A minibinder for a DUF1697 domain-containing protein

The target was a DUF1697 domain-containing protein from Secundilactobacillus, possibly a single domain of it. Its site combined a helical face of aromatic and basic side chains with neighbouring strands and loops.

Target sequence: MKIMLLRGVNVGGKRRLKMADVRQLFTESGHPEAETIGATGVIIYDDPQEKIEMTLPEDIETLVVDEQVIRQALQALPEWWRQDDGWRHNAIFLLNDVKAEAVMSHVGDLNDEYEAVFLTQNIIFWSSSFADRKGYFKSEYSKLMKNPYYKQMTIRNGNTLEKIIAKIDKMKATK

Starting binder, 63 residues: MYSFEEVAYLAAKLYRRLERRGDRRGMRAFDRRWRKADRAERYSDEPNEALDDFYRLVERMMR

Folding the sequences together gives this model.
């Protein structure tokens, strides 16, 4: 299955995109099976031929990810990604074929006390200790918005990734 | 409205000012709103209302 990620939807008051309207657009594009997770623009749909064509109601930027990319990344992630120790686990998806290495070439030395990074080719997994704001302000993560590729980033938490895979498994089980 | 990363970047300036002034009450108010916004961001796929509250605090105190 495929996952479409919408960048910047329902963050702040400027764009109010209802997920019911998004699901209707997918139905009209030949994907009545499409399912959404939450309200931040995560859509799961079955498109093995990569034939979907649609126009979103605004100039919303999108990224399509194959489910196997997420599954393989989750299998390869280090143990610190799964620790429930107050760290926040963020997956940074990169639009327009931007590579994780290009982003990281602008990042200084990580602060090992407060953050950890794992890279795939197109996804940056970056966990940080957000409960300690002093530590956060010392991290390279706190400078993310200054990165030249920041506008090419769409961020989801680790719980969302697990929900994506669980939803796909459920959808396949009911076929 | 801004992402957590954008609000936090602006909030760093406020926090440094509060530290310089020794404004412990302001720092406690800052920390309460930070923790609420962080908790929501960590566990939710929904719009983060606590982040909006934090951003309003940052704006008000930076004036």
């Amino acid at each position: 299955m495929k996952i479409m990620l919408l960048r910047g939807v329902n963050v702040g008051g400027k764009r109010r995109l209802k997920m019911a309207d998004v699901r209707q657009l997918f139905t009209e594009s030949g994907h009545p099976e499409a399912e959404t997770i939450g309200a931040t623009g995560v859509i799961i749909y079955d498109d093995p031929q990569e034939k979907i064509e649609m126009t979103l109601p605004e100039d919303i930027e999108t990224l399509v990810v194959d489910e196997q990319v997420i599954r393989q990344a989750l299998q390869a992630l280090p143990e610190w990604w799964r620790q429930d120790d107050g760290w926040r686990h963020n997956a940074i998806f990169l639009l327009n074929d931007v590579k994780a290495e290009a982003v990281m070439s602008h990042v200084g030395d990580l602060n090992d006390e407060y953050e950890a990074v794992f890279l795939t080719q197109n996804i940056i997994f970056w966990s940080s200790s957000f409960a300690d704001r002093k530590g956060y302000f010392k991290s390279e993560y706190s400078k993310l918005m200054k990165n030249p590729y920041y506008k090419q980033m769409t961020i989801r938490n680790g719980n969302t990734l697990e929900k994506i895979i669980a939803k796909i498994d459920k959808m396949k089980a009911t076929k | 409205m801004y992402s957590f990363e954008e609000v936090a970047y602006l909030a760093a300036k406020l926090y440094r000012r509060l530290e310089r002034r020794g404004d412990r009450r302001g720092m406690r108010a800052f920390d309460r709103r930070w923790r609420k916004a962080d908790r929501a961001e960590r566990y939710s796929d929904e719009p983060n209302e606590a982040l909006d509250d934090f951003y309003r605090l940052v704006e008000r105190m930076m004036r």

All structures here were modelled, and every effect on binding was a computed judgement of the modelled interface, not a measurement. Each round mutated the baseline, the best design up to that point, and was compared with it.

Round 1 combined p.Phe4His, p.Phe30Leu and p.Glu46Arg and was expected to reduce affinity sharply. In the binder's first helix, Phe4 had rested against target Arg88 and Phe130; histidine hydrogen-bonded to the arginine but lost the aromatic partner. Leu30, in the second helix, let go of target Arg133 and Phe137, while loop residue Arg46 found no lasting partner. The binder shifted, perhaps for want of nonpolar contact, and the baseline stood.

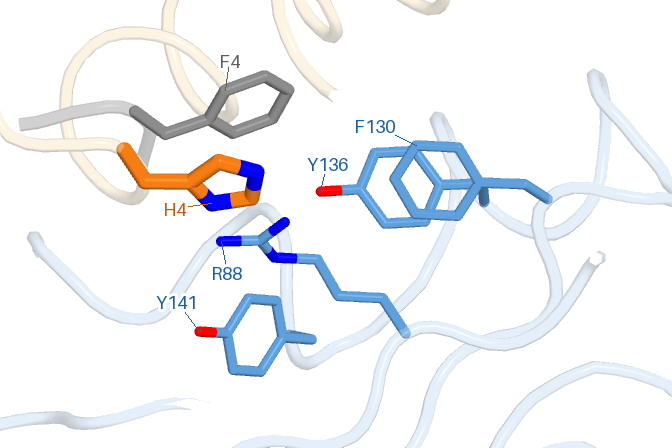
p.Phe4His near target Arg88 and Phe130, with the old side chain gray, the new one orange and target residues blue. Each close-up shows one of several predicted models, with close polar atoms joined by dashes; some don't hold up in repeat predictions, and the text doesn't count them.

In round 2, p.Ala12Met and p.Tyr15Asp were expected to enhance affinity. Both lay in the first helix, against target Phe137, where methionine offered more nonpolar surface than alanine. Asp15 replaced the tyrosine's hydrogen bond to target Arg133 with salt bridges to Arg133 and Lys134. Either could have helped, and the pair entered the baseline.

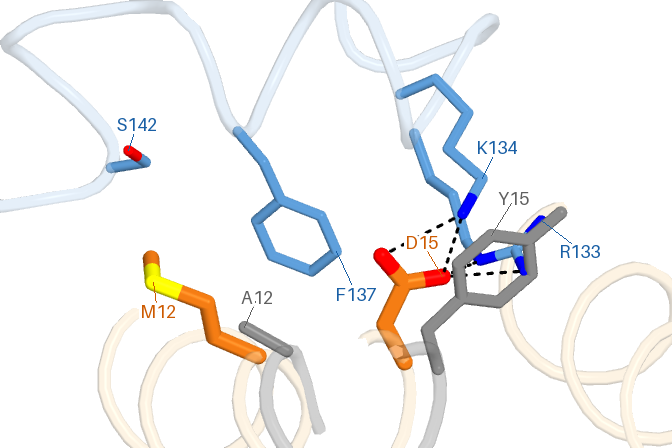
p.Tyr15Asp and p.Ala12Met beside target Arg133, Lys134 and Phe137.

Round 3, p.Tyr2Leu with p.Glu5Ile, left predicted affinity about the same. Near the binder's N terminus, Leu2 gave up the tyrosine's contacts with target Gly12. Ile5 still leaned on target Tyr141, without the glutamate's hydrogen bond or its contact with Ile155. Those interactions seemed dispensable, but neither mutation was kept.

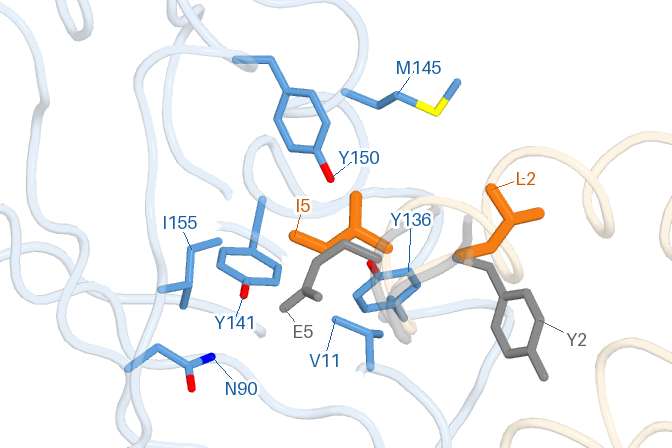
p.Glu5Ile and p.Tyr2Leu with target Val11, Tyr141 and Ile155.

For p.Met1Trp, p.Glu6Asp and p.Ser44Ala in round 4, the expectation was a large loss of affinity. The terminal residue moved from target Gly8 and Val11 to Lys14 and Arg15. The shorter Asp6 kept its hydrogen bond to target Tyr150 but no longer reached Met145. In the loop after the second helix, Ala44 gained a backbone bond to target Asn157, while binder Arg42 and Tyr43 lost theirs to Asn157 and Asn159. The set was dropped.

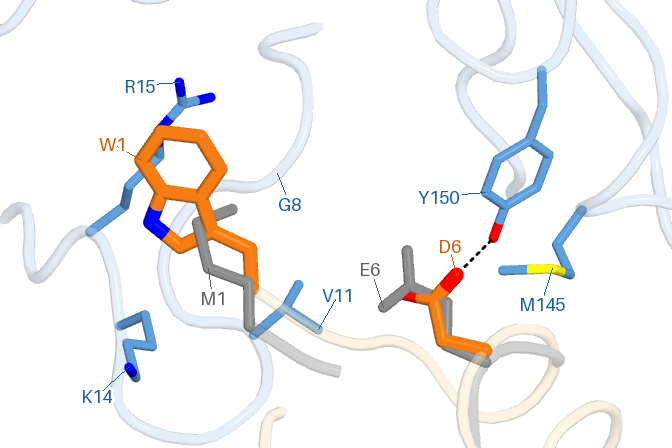
p.Met1Trp and p.Glu6Asp among target Val11, Lys14, Arg15, Met145 and Tyr150.

Round 5 introduced p.Tyr9Gln and p.Asp15Phe, with little expected effect on affinity. Gln9, in the first helix, kept target Met145, lost Lys146 and bonded to the backbone of Ser142. Phe15 traded the salt bridges for packing against target Arg133 and Phe137, suggesting that an acid was not essential there. The baseline was unchanged.

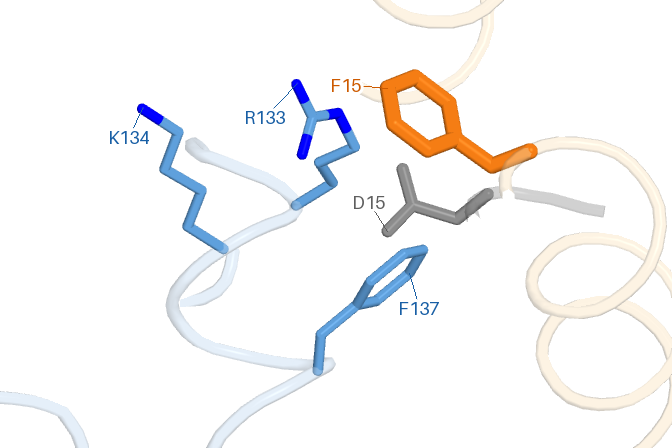
p.Asp15Phe next to target Arg133, Lys134 and Phe137.

In round 6, p.Ala11Pro and p.Asp15Ile were expected to reduce affinity severely. The binder could not be placed reliably, so its new contacts were unknown. Ala11 had only grazed target Phe137, but proline lacks the amide hydrogen a helix needs and may have distorted the first helix. Isoleucine also removed the charge facing target Arg133 and Lys134. Both were discarded.

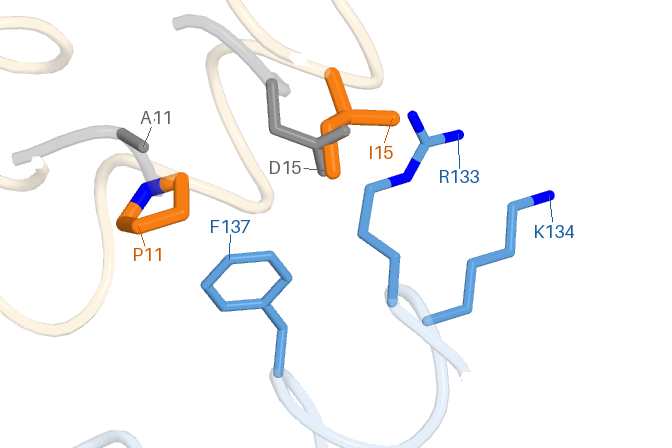
p.Asp15Ile and p.Ala11Pro by target Arg133, Lys134 and Phe137.

Round 7 paired p.Asp45Trp with p.Asp52Asn, and predicted affinity fell steeply. Loop residue Asp45 had hydrogen-bonded to target Thr160 and the backbone of Asn157. Tryptophan lay instead against target Ile37, Gly38, Asn159 and Lys163, with a backbone bond to Thr160, and binder Arg42 lost its bonds to target Gly86 and Asn157. Position 52, in the third helix, had little contact either way, so the disturbed polar loop seemed the likelier cause. Neither was retained.

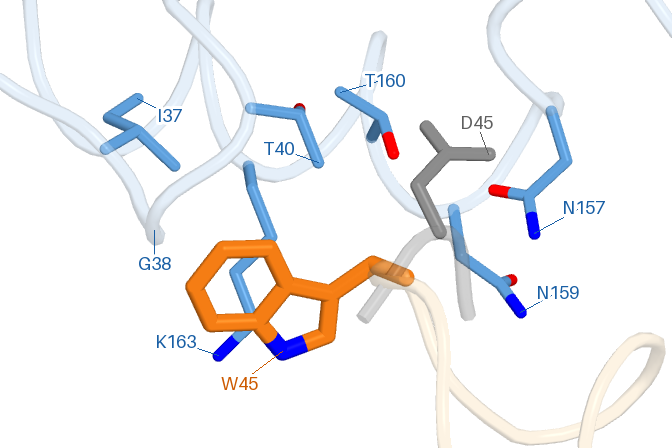
p.Asp45Trp amid target Ile37, Gly38, Asn157, Asn159, Thr160 and Lys163.

A large drop in affinity was expected from p.Glu6Asp, p.Met27Val and p.Glu41Leu in round 8. Asp6 again fell short of target Met145. In the second helix, position 27 stayed marginal, and Leu41 kept contact with target Arg88 while adding a backbone bond to Asn157. As in round 4, binder Arg42 and Tyr43 lost their backbone bonds to the target's asparagines. The baseline held.

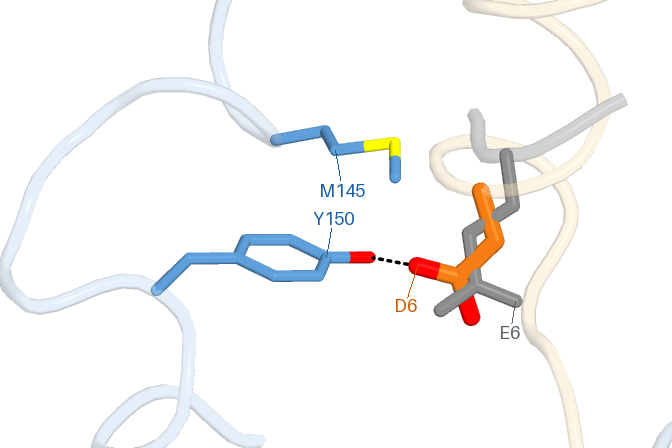
p.Glu6Asp beside target Met145 and Tyr150.

Round 9, with p.Tyr9Ala and p.Asp38Gly, was expected to leave affinity essentially unchanged. Ala9 still met target Met145, though not Lys146. In the second helix, Gly38 surrendered a salt bridge to target Arg88 and most contact with Phe130. Neither original side chain appeared crucial, although new contacts elsewhere may have compensated. The pair was not adopted.

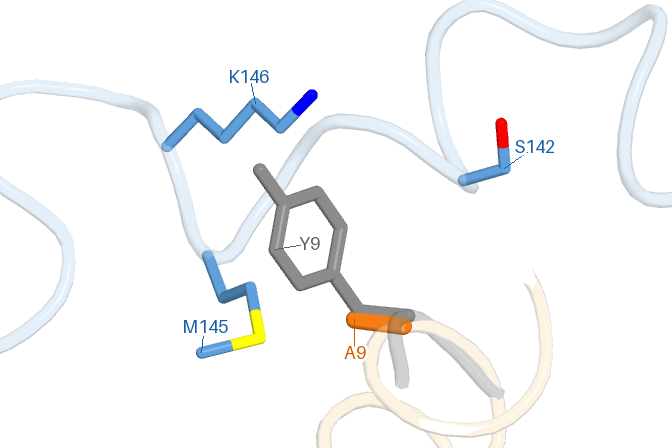
p.Tyr9Ala near target Ser142, Met145 and Lys146.

With p.Ala11Ser, p.Trp34Gln and p.Arg42Leu, round 10 was expected to reduce affinity greatly. No dependable binding arrangement emerged. In the second helix, Trp34 had lain against target Arg133, Tyr136 and Phe137, a surface glutamine would probably cover poorly. Leucine could not repeat the side-chain hydrogen bond from Arg42 to the backbone of target Gly86, and serine put a polar group near Phe137. All three were set aside.

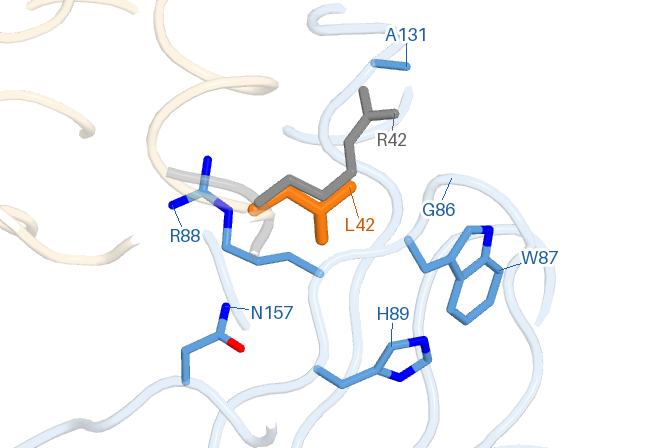
p.Arg42Leu, laid onto the earlier design's pose, near target Gly86, Arg88 and Asn157.

Round 11 brought p.Phe4Leu, p.Tyr43Leu and p.Asp45Leu, and much weaker predicted binding. Leu4 preserved the contacts with target Arg88 and Phe130. In the loop, however, Leu43 lost the hydrogen bonds to target Asp84 and Asn159, and Leu45 disengaged altogether. Hydrocarbon side chains seemed ill suited to this polar patch, and the baseline remained.

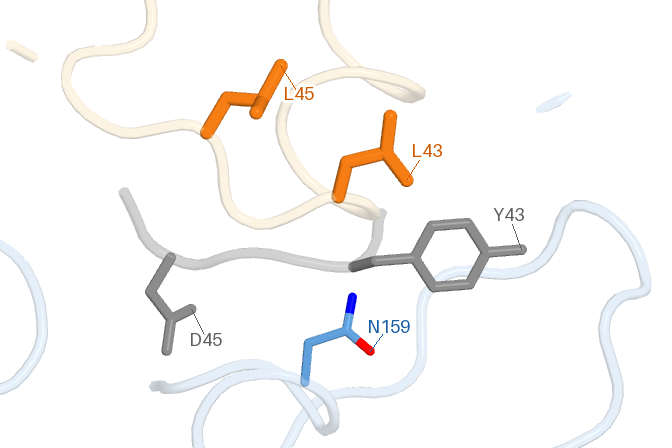
p.Asp45Leu and p.Tyr43Leu near target Asn159, with the old binder laid onto the new pose.

In round 12, p.Ser3Gln, p.Glu6Lys and p.Pro47Glu were expected to reduce affinity. Gln3 maintained the hydrogen bond to target Tyr150, but Lys6 lost that residue and touched only Met145. Glu47 abandoned the proline's loop contacts with target Asn10 and Ala39. The binder shifted, bringing its Arg42 close to target Arg88, a potentially repulsive pairing. None was carried forward.

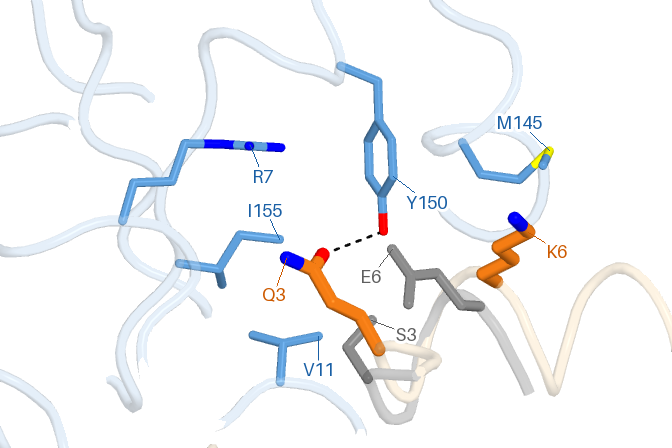
p.Glu6Lys and p.Ser3Gln around target Met145 and Tyr150.

Round 13 tested p.Trp34Phe with p.Asp38Ala, for an expected gain in affinity. Phenylalanine lost the indole's hydrogen bond to the backbone of target Phe130, yet kept Arg133, Tyr136 and Phe137 and added Asp132. Ala38 stayed against target Phe130 without the salt bridge to Arg88, which binder Glu5 now engaged. Smaller nonpolar side chains, with alanine's preference for helices, may have seated the second helix better. This became the baseline.

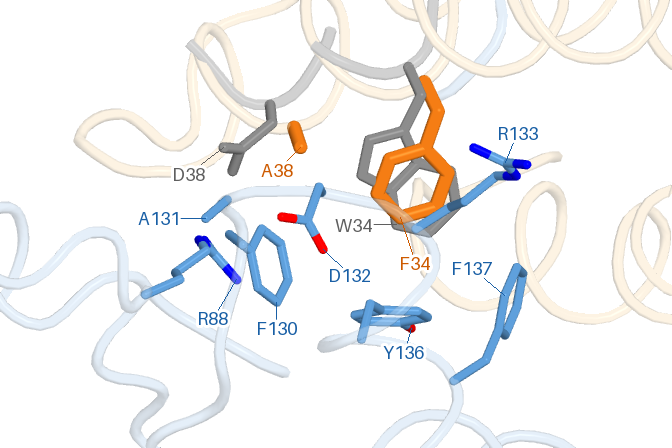
p.Trp34Phe and p.Asp38Ala against target Arg88, Phe130, Arg133, Tyr136 and Phe137.

Together, p.Ala8Gly, p.Phe30Leu and p.Ser44Thr were expected to enhance affinity in round 14. Gly8, in the first helix, retained only faint contact with target Tyr136 and Phe137. Leu30 kept target Arg133 but released Phe137, which binder Ala11 now packed against, and Thr44 remained peripheral. The contacts did not clearly explain the gain, though reduced bulk may have let the helices settle. Leu30 had also featured in round 1, so its effect could not be judged apart from its companions. All three joined the baseline.

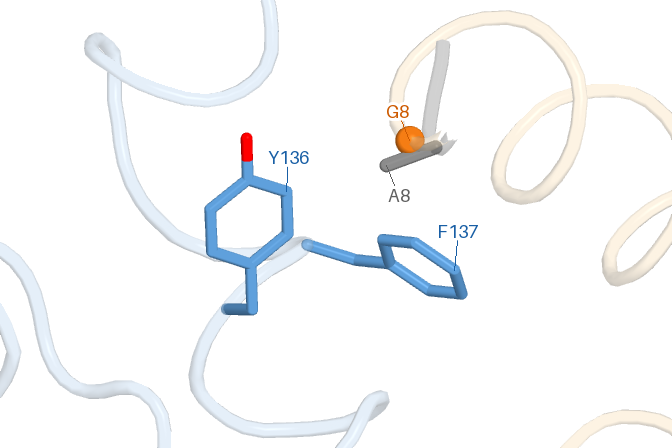
p.Ala8Gly facing target Tyr136 and Phe137.

Round 15, p.Ala11Val with p.Leu30Phe, was expected to reduce affinity substantially. Val11 reached target Arg133 as well as Phe137, but the restored Phe30 hardly met Arg133. Binder Asp15 lost its packing on target Phe137, and binder Asp31 its packing on Arg133. Crowding was plausible, as was valine's poor fit in helices. Both were rejected.

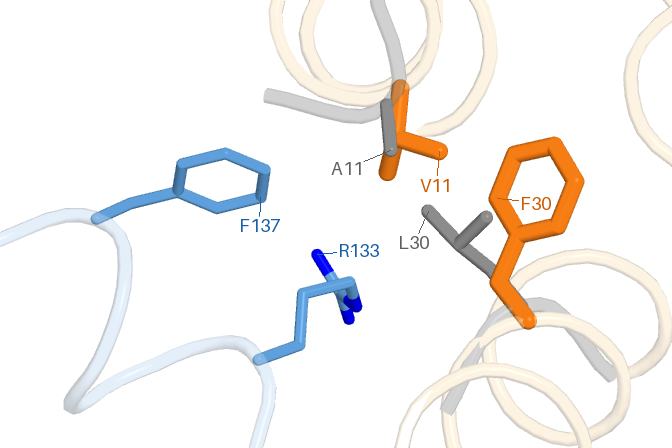
p.Ala11Val and p.Leu30Phe beside target Arg133 and Phe137.

In round 16, p.Tyr9Phe and p.Glu41Phe made no appreciable difference to predicted affinity. Phe9 matched the tyrosine's contacts with target Lys143, Met145 and Lys146, so the hydroxyl seemed unnecessary. Phe41 kept the backbone bond to target Arg88 and the contact with Phe130, and added packing on Arg88. The baseline was left as it was.

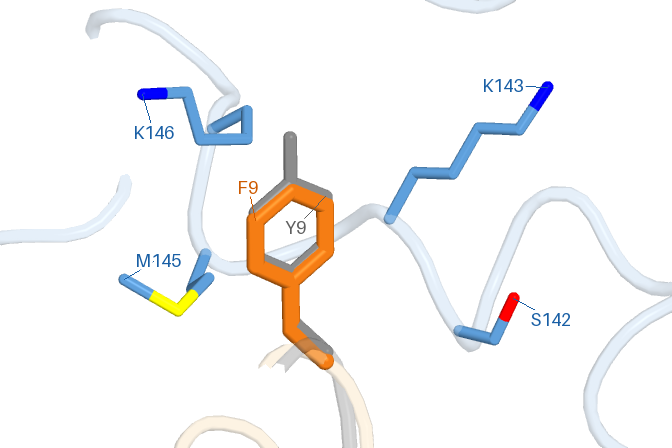
p.Tyr9Phe alongside target Lys143, Met145 and Lys146.

The best design was that of round 14, carrying p.Ala8Gly, p.Ala12Met, p.Tyr15Asp, p.Phe30Leu, p.Trp34Phe, p.Asp38Ala and p.Ser44Thr. Its interface was modelled with confidence, and it was expected to bind far more strongly than the starting binder.

Final sequence: MYSFEEVGYLAMKLDRRLERRGDRRGMRALDRRFRKAARAERYTDEPNEALDDFYRLVERMMR

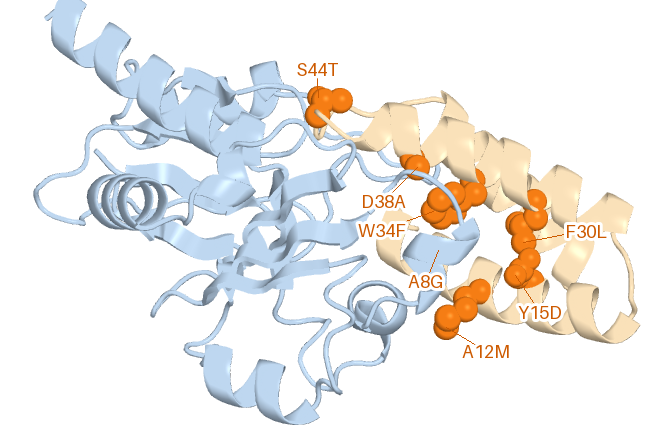
The final complex, with the target pale blue, the binder pale orange and side chains differing from the start as orange spheres.

The predictions favored a close nonpolar fit over target Phe130, Tyr136, Phe137 and the stem of Arg133. The binder supplied it with Phe4, Met12, Leu30 and Phe34, alongside small residues at 8, 11 and 38. Binder Asp15 and Asp31 complemented the charge of target Arg133, although phenylalanine at 15 was tolerated. Binder Glu6 had the length and polarity to span target Met145 and Tyr150, whereas positions 2, 5 and 9 appeared permissive.

At the polar patch around target Asp84, Gly86, Asn157, Asn159 and Thr160, the predictions favored the hydrogen bonds of binder Arg42, Tyr43 and Asp45. They argued against hydrophobic replacements in that stretch, aspartate or lysine at 6, glutamine at 34, and proline, serine or valine at 11. Because every round changed several residues, these preferences remained inferences from combinations.